# Mutations in a nanobody designed against a DUF4440 protein

The starting design was a 117-residue nanobody (VHH), modelled with all three CDRs against a DUF4440 domain-containing protein from Lactobacillaceae. All structures and changes in binding reported here were computed, not measured.

Target sequence: MEKNKAIDGYRQFNVAMRNSDVTTLKQLLSSDFTLTHMSGFVQPIDQWLAQIANGQMHYFSSREQSVNARAIKNGWQVTGNNIVNAQINRGIRTDWQLHTVMEIIEKDGIPVIQKAVVTPY

Starting nanobody: QVQLVESGGGLVQAGDSLRLSCAASGRTSDVFEMGWFRQAPGKERERVASILLFPPKADYADSVKGRFTISRDNAKRTLYLQMNTLKPEDTAVYYCAASTWSDKRYWGQGTQVTVSS

The predicted pose of the binder on its target:
Amino acid sequence: MEKNKAIDGYRQFNVAMRNSDVTTLKQLLSSDFTLTHMSGFVQPIDQWLAQIANGQMHYFSSREQSVNARAIKNGWQVTGNNIVNAQINRGIRTDWQLHTVMEIIEKDGIPVIQKAVVTPY
Amino acid sequence: QVQLVESGGGLVQAGDSLRLSCAASGRTSDVFEMGWFRQAPGKERERVASILLFPPKADYADSVKGRFTISRDNAKRTLYLQMNTLKPEDTAVYYCAASTWSDKRYWGQGTQVTVSS
């Protein structure tokens, strides 16, 4: 898999997320995908997608500030900084500065995101 | 389970200051936001101030801007509300709240603040 395809996977994730497009997100993510939130909470894929679908996690925009990729054993580690406007579970709607590290591998010619770990920057 | 215990309420005169504290315990790993709410008799519970935890970012109701300051001591897992220039309309039961990444919010038992004129 080429580096640019892995970076495109990262970008497709962010577009799908800001559009609340759970169908596309499910295609991009492995079945055992987890999201580690900046508090350290590890959220399973089904729970996260359900909250997006019902509007409890609402991502209004995602502006890419930087992205890069580093080769790993069977794919790429993609690291990106995005400013994400979001409202979580009736909390404050605000811009979140998110540093996201993804592990992306190729399955049948398609980039598949294995996990995402999010920290503030 | 997150447990929240408030303290620091009391009876004060208009113009006085009070500092409320909220000690958090239990499984706090899914908490991303904490806040203070208040409820006066016969009124709905209203948000006073909130703070995001990662990184800290505070937000205030218009009625308390410039008078109240929310802060958190991460090492002590304690949320504070510094209330300056108190007014009789600030009289209420004050509640600490914690919001999680899942659709759950935890509440303390409340602490009474009474401001006499």

Residues are numbered sequentially along each chain, without an antibody scheme. In CDR3, W101 lay among target H37, M38, F41, M57, I88 and W96 and hydrogen-bonded to target S39, while binder D103 formed a salt bridge with target R90. CDR1 stretched from target S39 and F41 to I88 and I92. In CDR2, L52 met target I92, T94 and W96, and binder F54 covered target M38 and S39.

## A58T

With A58T, predicted binding came out far weaker than for the starting design, which remained the lead. Binder A58, in CDR2, had no persistent target contact, yet the variant could not be placed reliably. The contacts did not explain the loss.

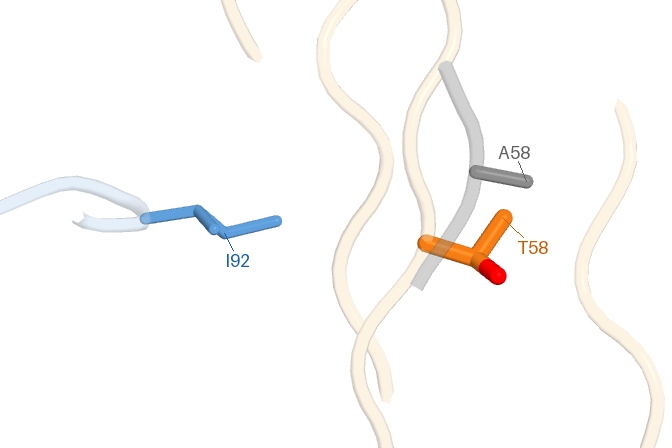
A58T near target I92, with the old side chain in gray, the new one in orange and target residues in blue. Here and below, any dashes link polar atoms that lie close in one sampled model; the description keeps to bonds found in a majority of the models.

## F32Y and F54V

Checked in silico, F32Y with F54V looked like a major downgrade. Binder F32 had rested against target I88, and binder F54 against target M38 and S39. The variant had no dependable pose, and the effects of adding a hydroxyl and removing a ring could not be separated.

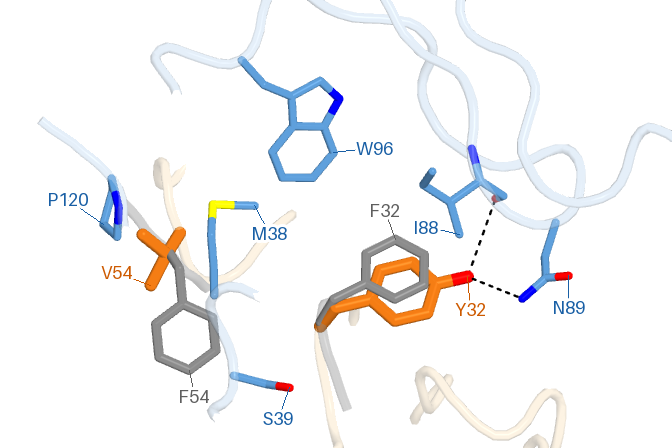
F32Y and F54V with target M38, S39, I88, N89, W96 and P120.

## F54I and D103H

F54I with D103H left the nanobody a weaker predicted binder. I54 gave up target M38 and S39 and only grazed W96. H103 reached target Q51 and M57 but lacked the salt bridge to R90. Despite some new contacts elsewhere, backbone hydrogen bonds from binder S29, T100 and W101 were lost. Either mutation could have been responsible.

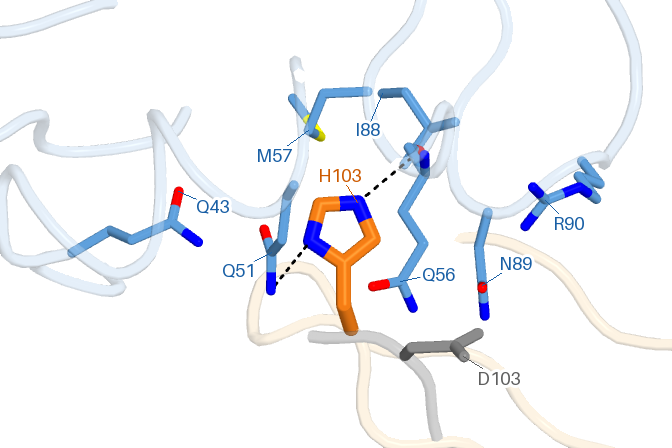
D103H with target Q51, Q56, M57, N89 and R90.

## T100Q

In simulations of the complex, the T100Q variant was predicted to bind far less favorably than the current lead. Binder T100 had engaged target N89 through its backbone, and the variant found no convincing placement. The branched threonine may have helped shape CDR3 beside W101.

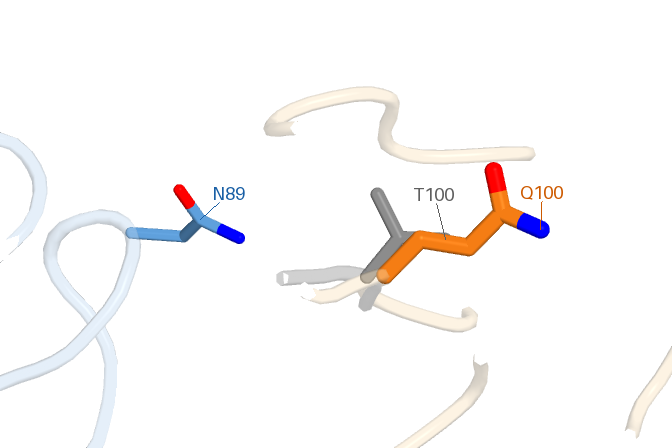
T100Q beside target N89.

## S29N

Following S29N, predicted affinity increased greatly, and the variant became the current lead. Both serine and asparagine at this CDR1 position made a backbone hydrogen bond to target S39, so the contacts did not account for the gain. Asparagine may have favored a suitable loop conformation.

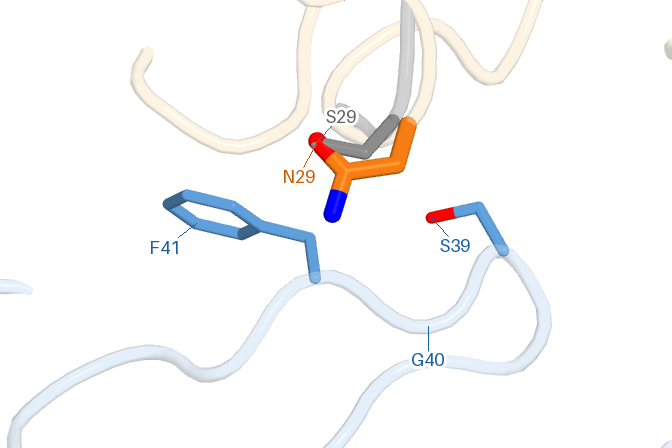
S29N beside target S39, G40 and F41.

## E33Y

With E33Y, computed binding came out far weaker than for the current lead. Binder E33 had lain along target G91 and I92, hydrogen-bonding to the I92 backbone. No reliable pose emerged with tyrosine, whose ring probably could not reproduce that close polar fit.

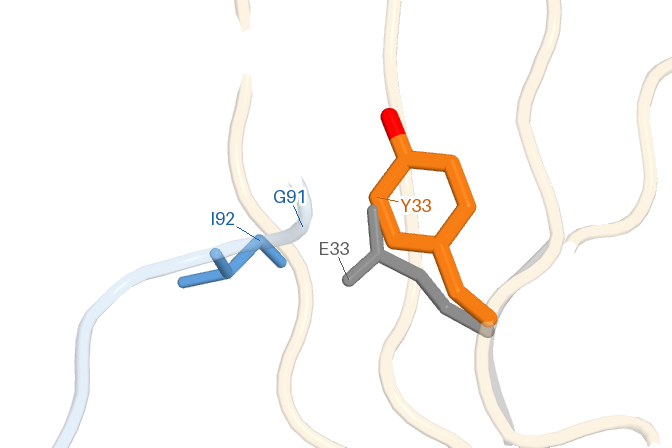
E33Y superimposed on the earlier design's pose, with target G91 and I92.

## F32T

Evaluated in silico, F32T looked like a large downgrade. Binder F32 had leaned on target I88 and N89, whereas threonine held no lasting contact, presumably for lack of reach. Binder W101 also lost target W96, and new contacts from binder P55 and K57 did not compensate.

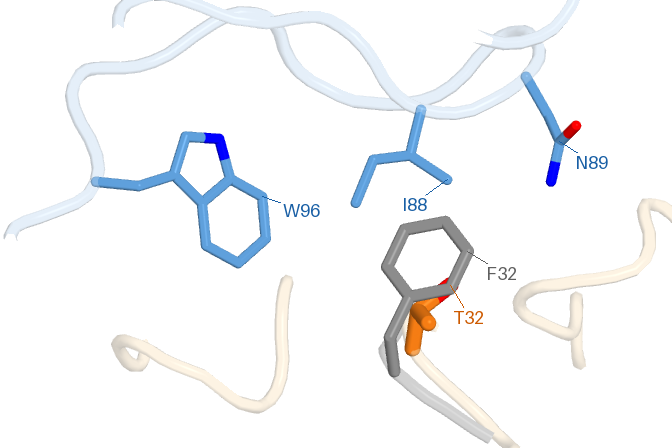
F32T with target I88, N89 and W96.

## P55A

P55A made the nanobody a stronger predicted binder and was carried forward with S29N. The CDR2 proline had only brushed target P120. Alanine settled against target W96, and binder K57 gained contact with target I92. Removing the proline constraint may have let the loop fit this hydrophobic surface better.

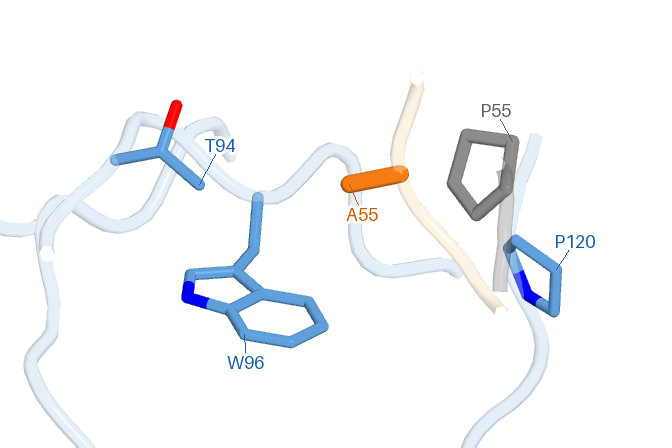
P55A with target T94, W96 and P120.

## A55V

In the modelled complex, the A55V variant bound about as favorably as the current lead, and alanine was kept. Valine still touched target W96, but binder L52 lost target T94 and binder W101 lost target M38. The extra bulk apparently brought no net benefit.

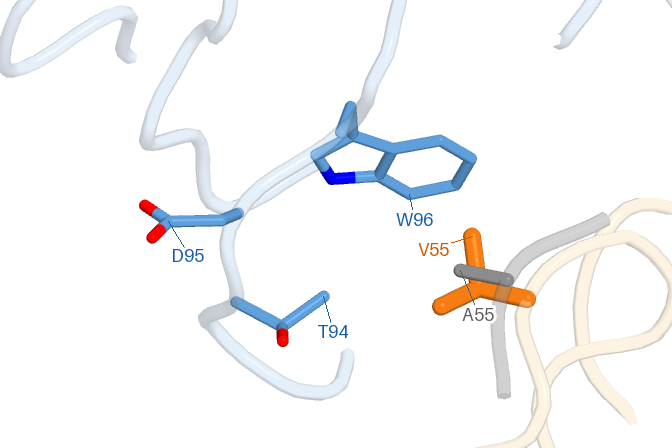
A55V with target T94, D95 and W96.

## E33Y in the N29/A55 background

Predicted affinity decreased sharply when E33Y was made in the lead carrying N29 and A55. As before, the glutamate's fit against target G91 and I92 gave way to an uncertain pose, suggesting that the altered CDR2 had not made room for tyrosine.

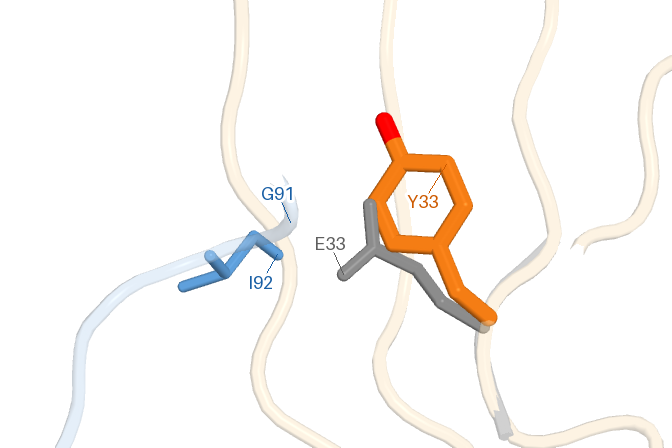
E33Y overlaid on the earlier design's pose, beside target G91 and I92.

## A58S and D103N

With A58S and D103N, predicted binding came out stronger, and both mutations joined the current lead. Binder S58, like alanine, only skimmed target I92. N103 stayed against target Q56 and N89 but dropped the hydrogen bond to Q56. The salt bridge to target R90 was already absent from the preceding lead, so a neutral amide may have been easier to bury than an unpaired charge. Neither mutation was tested alone.

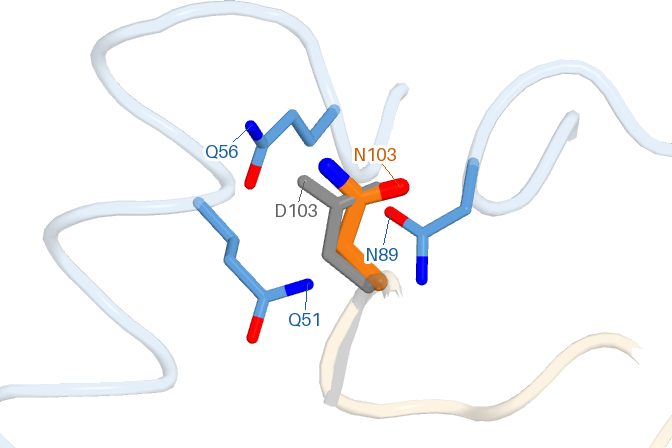
D103N with target Q51, Q56 and N89.

## F54S

Checked in silico, F54S looked like a severe downgrade. The binder's ring had covered target M38 and S39, and the serine variant could not be positioned with confidence. A small polar side chain probably left that loop unsupported.

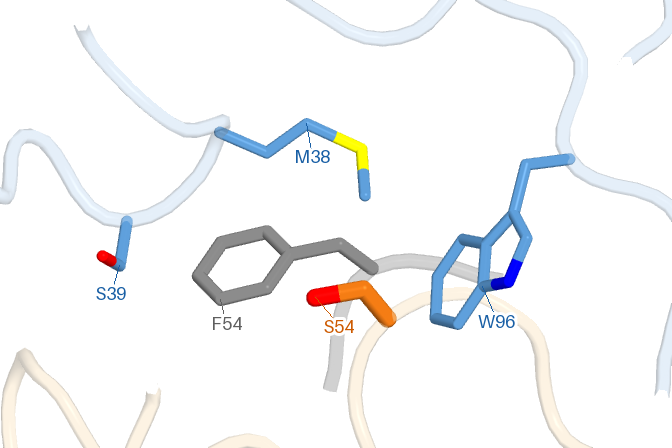
F54S with target M38, S39 and W96.

## F54M

F54M left the nanobody a weaker predicted binder. Methionine preserved the contacts with target M38 and S39, consistent with a milder penalty than serine's. A flexible chain nevertheless seemed an incomplete substitute for a flat, rigid ring.

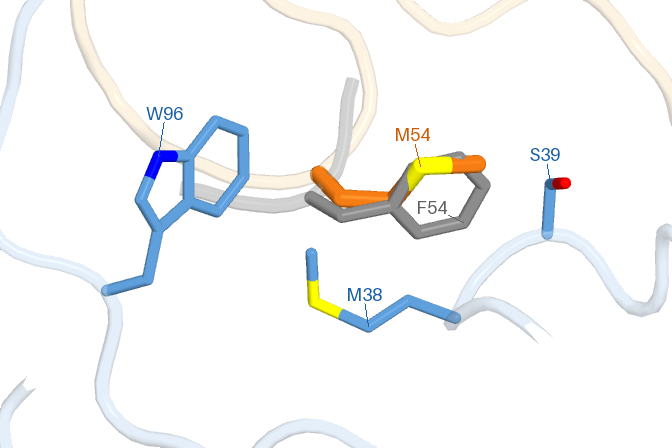
F54M with target M38, S39 and W96.

## A55L

In simulations, the A55L variant was predicted to bind less favorably than the current lead. Leucine remained on target W96, but binder F32 lost target N89 and binder L52 lost target T94. Since valine had been tolerated, leucine may have exceeded the available space and shifted nearby side chains.

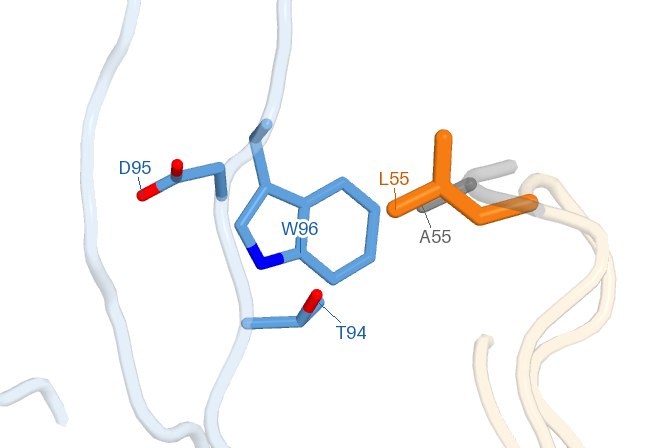
A55L with target T94, D95 and W96.

## N29L and F32Y

Following N29L and F32Y, computed affinity decreased relative to the current lead. L29 kept the backbone hydrogen bond to target S39 and lay against G40 and F41, but lacked the backbone-to-backbone bond that N29 by then made with target F41. Y32 retained target I88 and hydrogen-bonded to its backbone, while losing N89. The decline could not be assigned to either mutation.

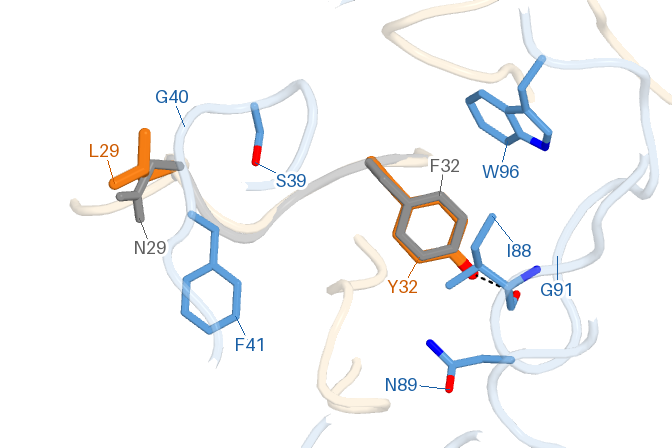
N29L and F32Y with target S39, G40, F41, I88 and N89.

## F32D

With F32D, modelled binding came out far weaker than for the current lead. Aspartate scarcely reached target I88 and lost N89. Together with F32T, this suggested that short polar side chains could not replace a ring against the nonpolar isoleucine.

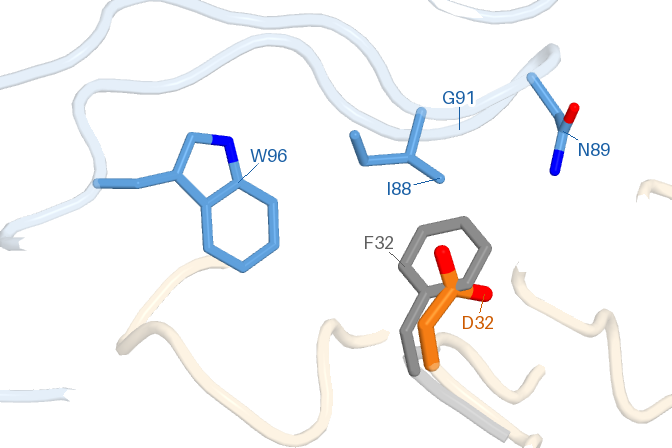
F32D with target I88, N89, G91 and W96.

## N103I

Assessed in silico, N103I looked like a downgrade. Isoleucine kept target Q56 and N89 and added Q51. However, binder T100 and W101 lost their backbone hydrogen bonds to target N89, and W101 also lost its bond to target Q51. The branched side chain may have distorted CDR3.

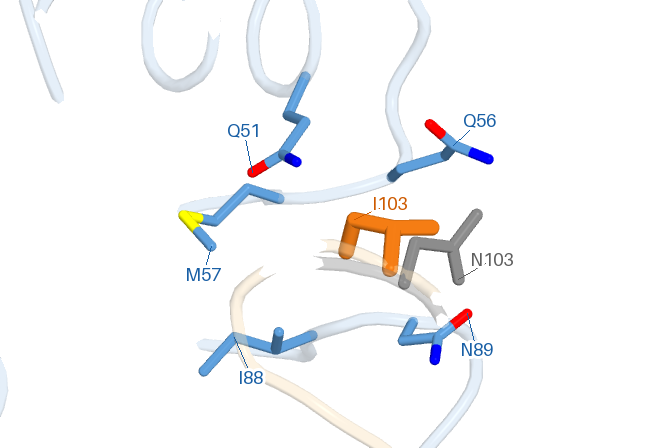
N103I with target Q51, Q56, M57, I88 and N89.

## W101L and N103D

W101L with N103D left the nanobody a much weaker predicted binder. Leucine retained target H37, F41, M57 and I88 but lost M38 and the hydrogen bonds to S39 and N89. D103 restored the bond to target Q56, while binder F32 and S102 lost target N89 and F41, respectively. Leucine lacks the indole's breadth and hydrogen-bond donor, a plausible cost, although its effect was not isolated.

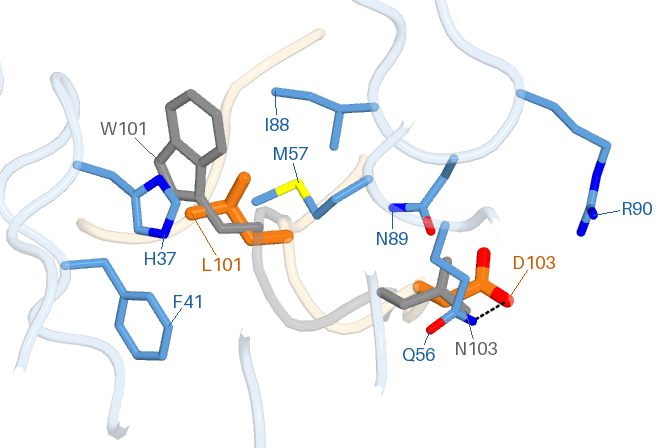
W101L and N103D with target H37, F41, Q56, M57, I88, N89 and R90.

## S102D and N103R

In simulations of the complex, the variant with S102D and N103R was predicted to bind far less favorably than the current lead. Binder S102 had sat against target F41, whereas aspartate made only glancing contact with target Q47, Q51 and N89. R103 kept target Q56 and N89. A charge beside the target's aromatic ring, the bulk of arginine, or both may have been unfavorable.

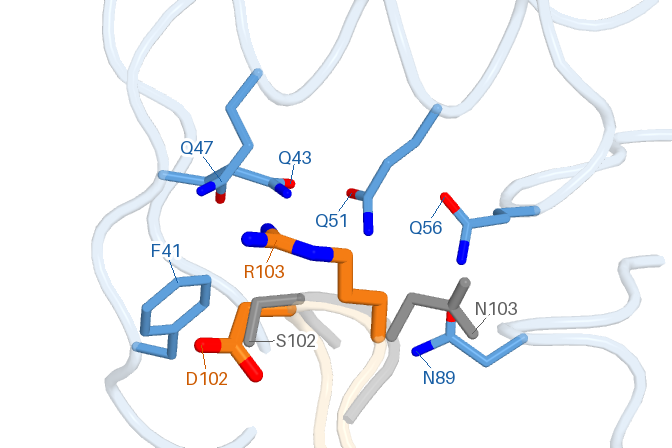
S102D and N103R with target F41, Q43, Q47, Q51, Q56 and N89.

## The design with S29N, P55A, A58S and D103N

The best design carried S29N, P55A, A58S and D103N. It was predicted to bind far better than the starting nanobody, with a confidently modelled interface.

Final nanobody: QVQLVESGGGLVQAGDSLRLSCAASGRTNDVFEMGWFRQAPGKERERVASILLFAPKSDYADSVKGRFTISRDNAKRTLYLQMNTLKPEDTAVYYCAASTWSNKRYWGQGTQVTVSS

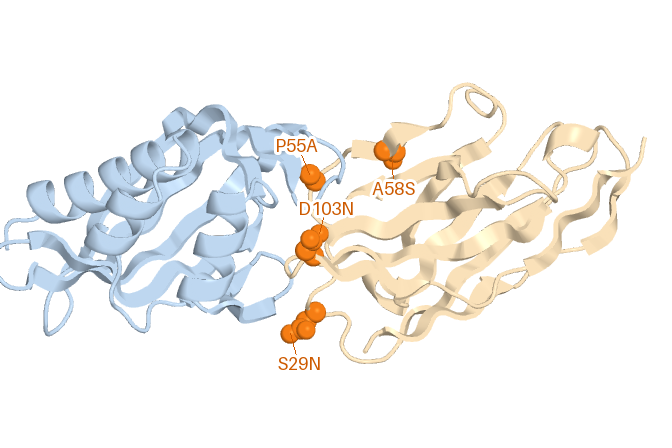
The final complex, with the target in pale blue, the binder in pale orange and side chains that differ from the start as orange spheres.

The predictions favored an interface built around aromatic binder residues: W101 among target H37, M38, F41, M57 and I88, F32 against target I88 and N89, and F54 over target M38 and S39. Every variant replacing one of these fared worse, although W101 was changed only in a pair. Binder L52, K57 and D59 also contacted target I92 but were never varied.

Around this core, the predictions favored asparagine at binder position 29 beside target S39, glutamate at 33 against the target I92 backbone, and threonine at 100. Position 55 suited a compact nonpolar residue, alanine or valine, against target W96. Neutral N103 was favored in combination with S58.

The predictions argued against short polar residues at binder positions 32 and 54, and against added bulk in the form of Y33, L55, T58 or Q100. New side-chain contacts did not pay off in variants that lost the CDR3 backbone hydrogen bonds to target Q51 and N89.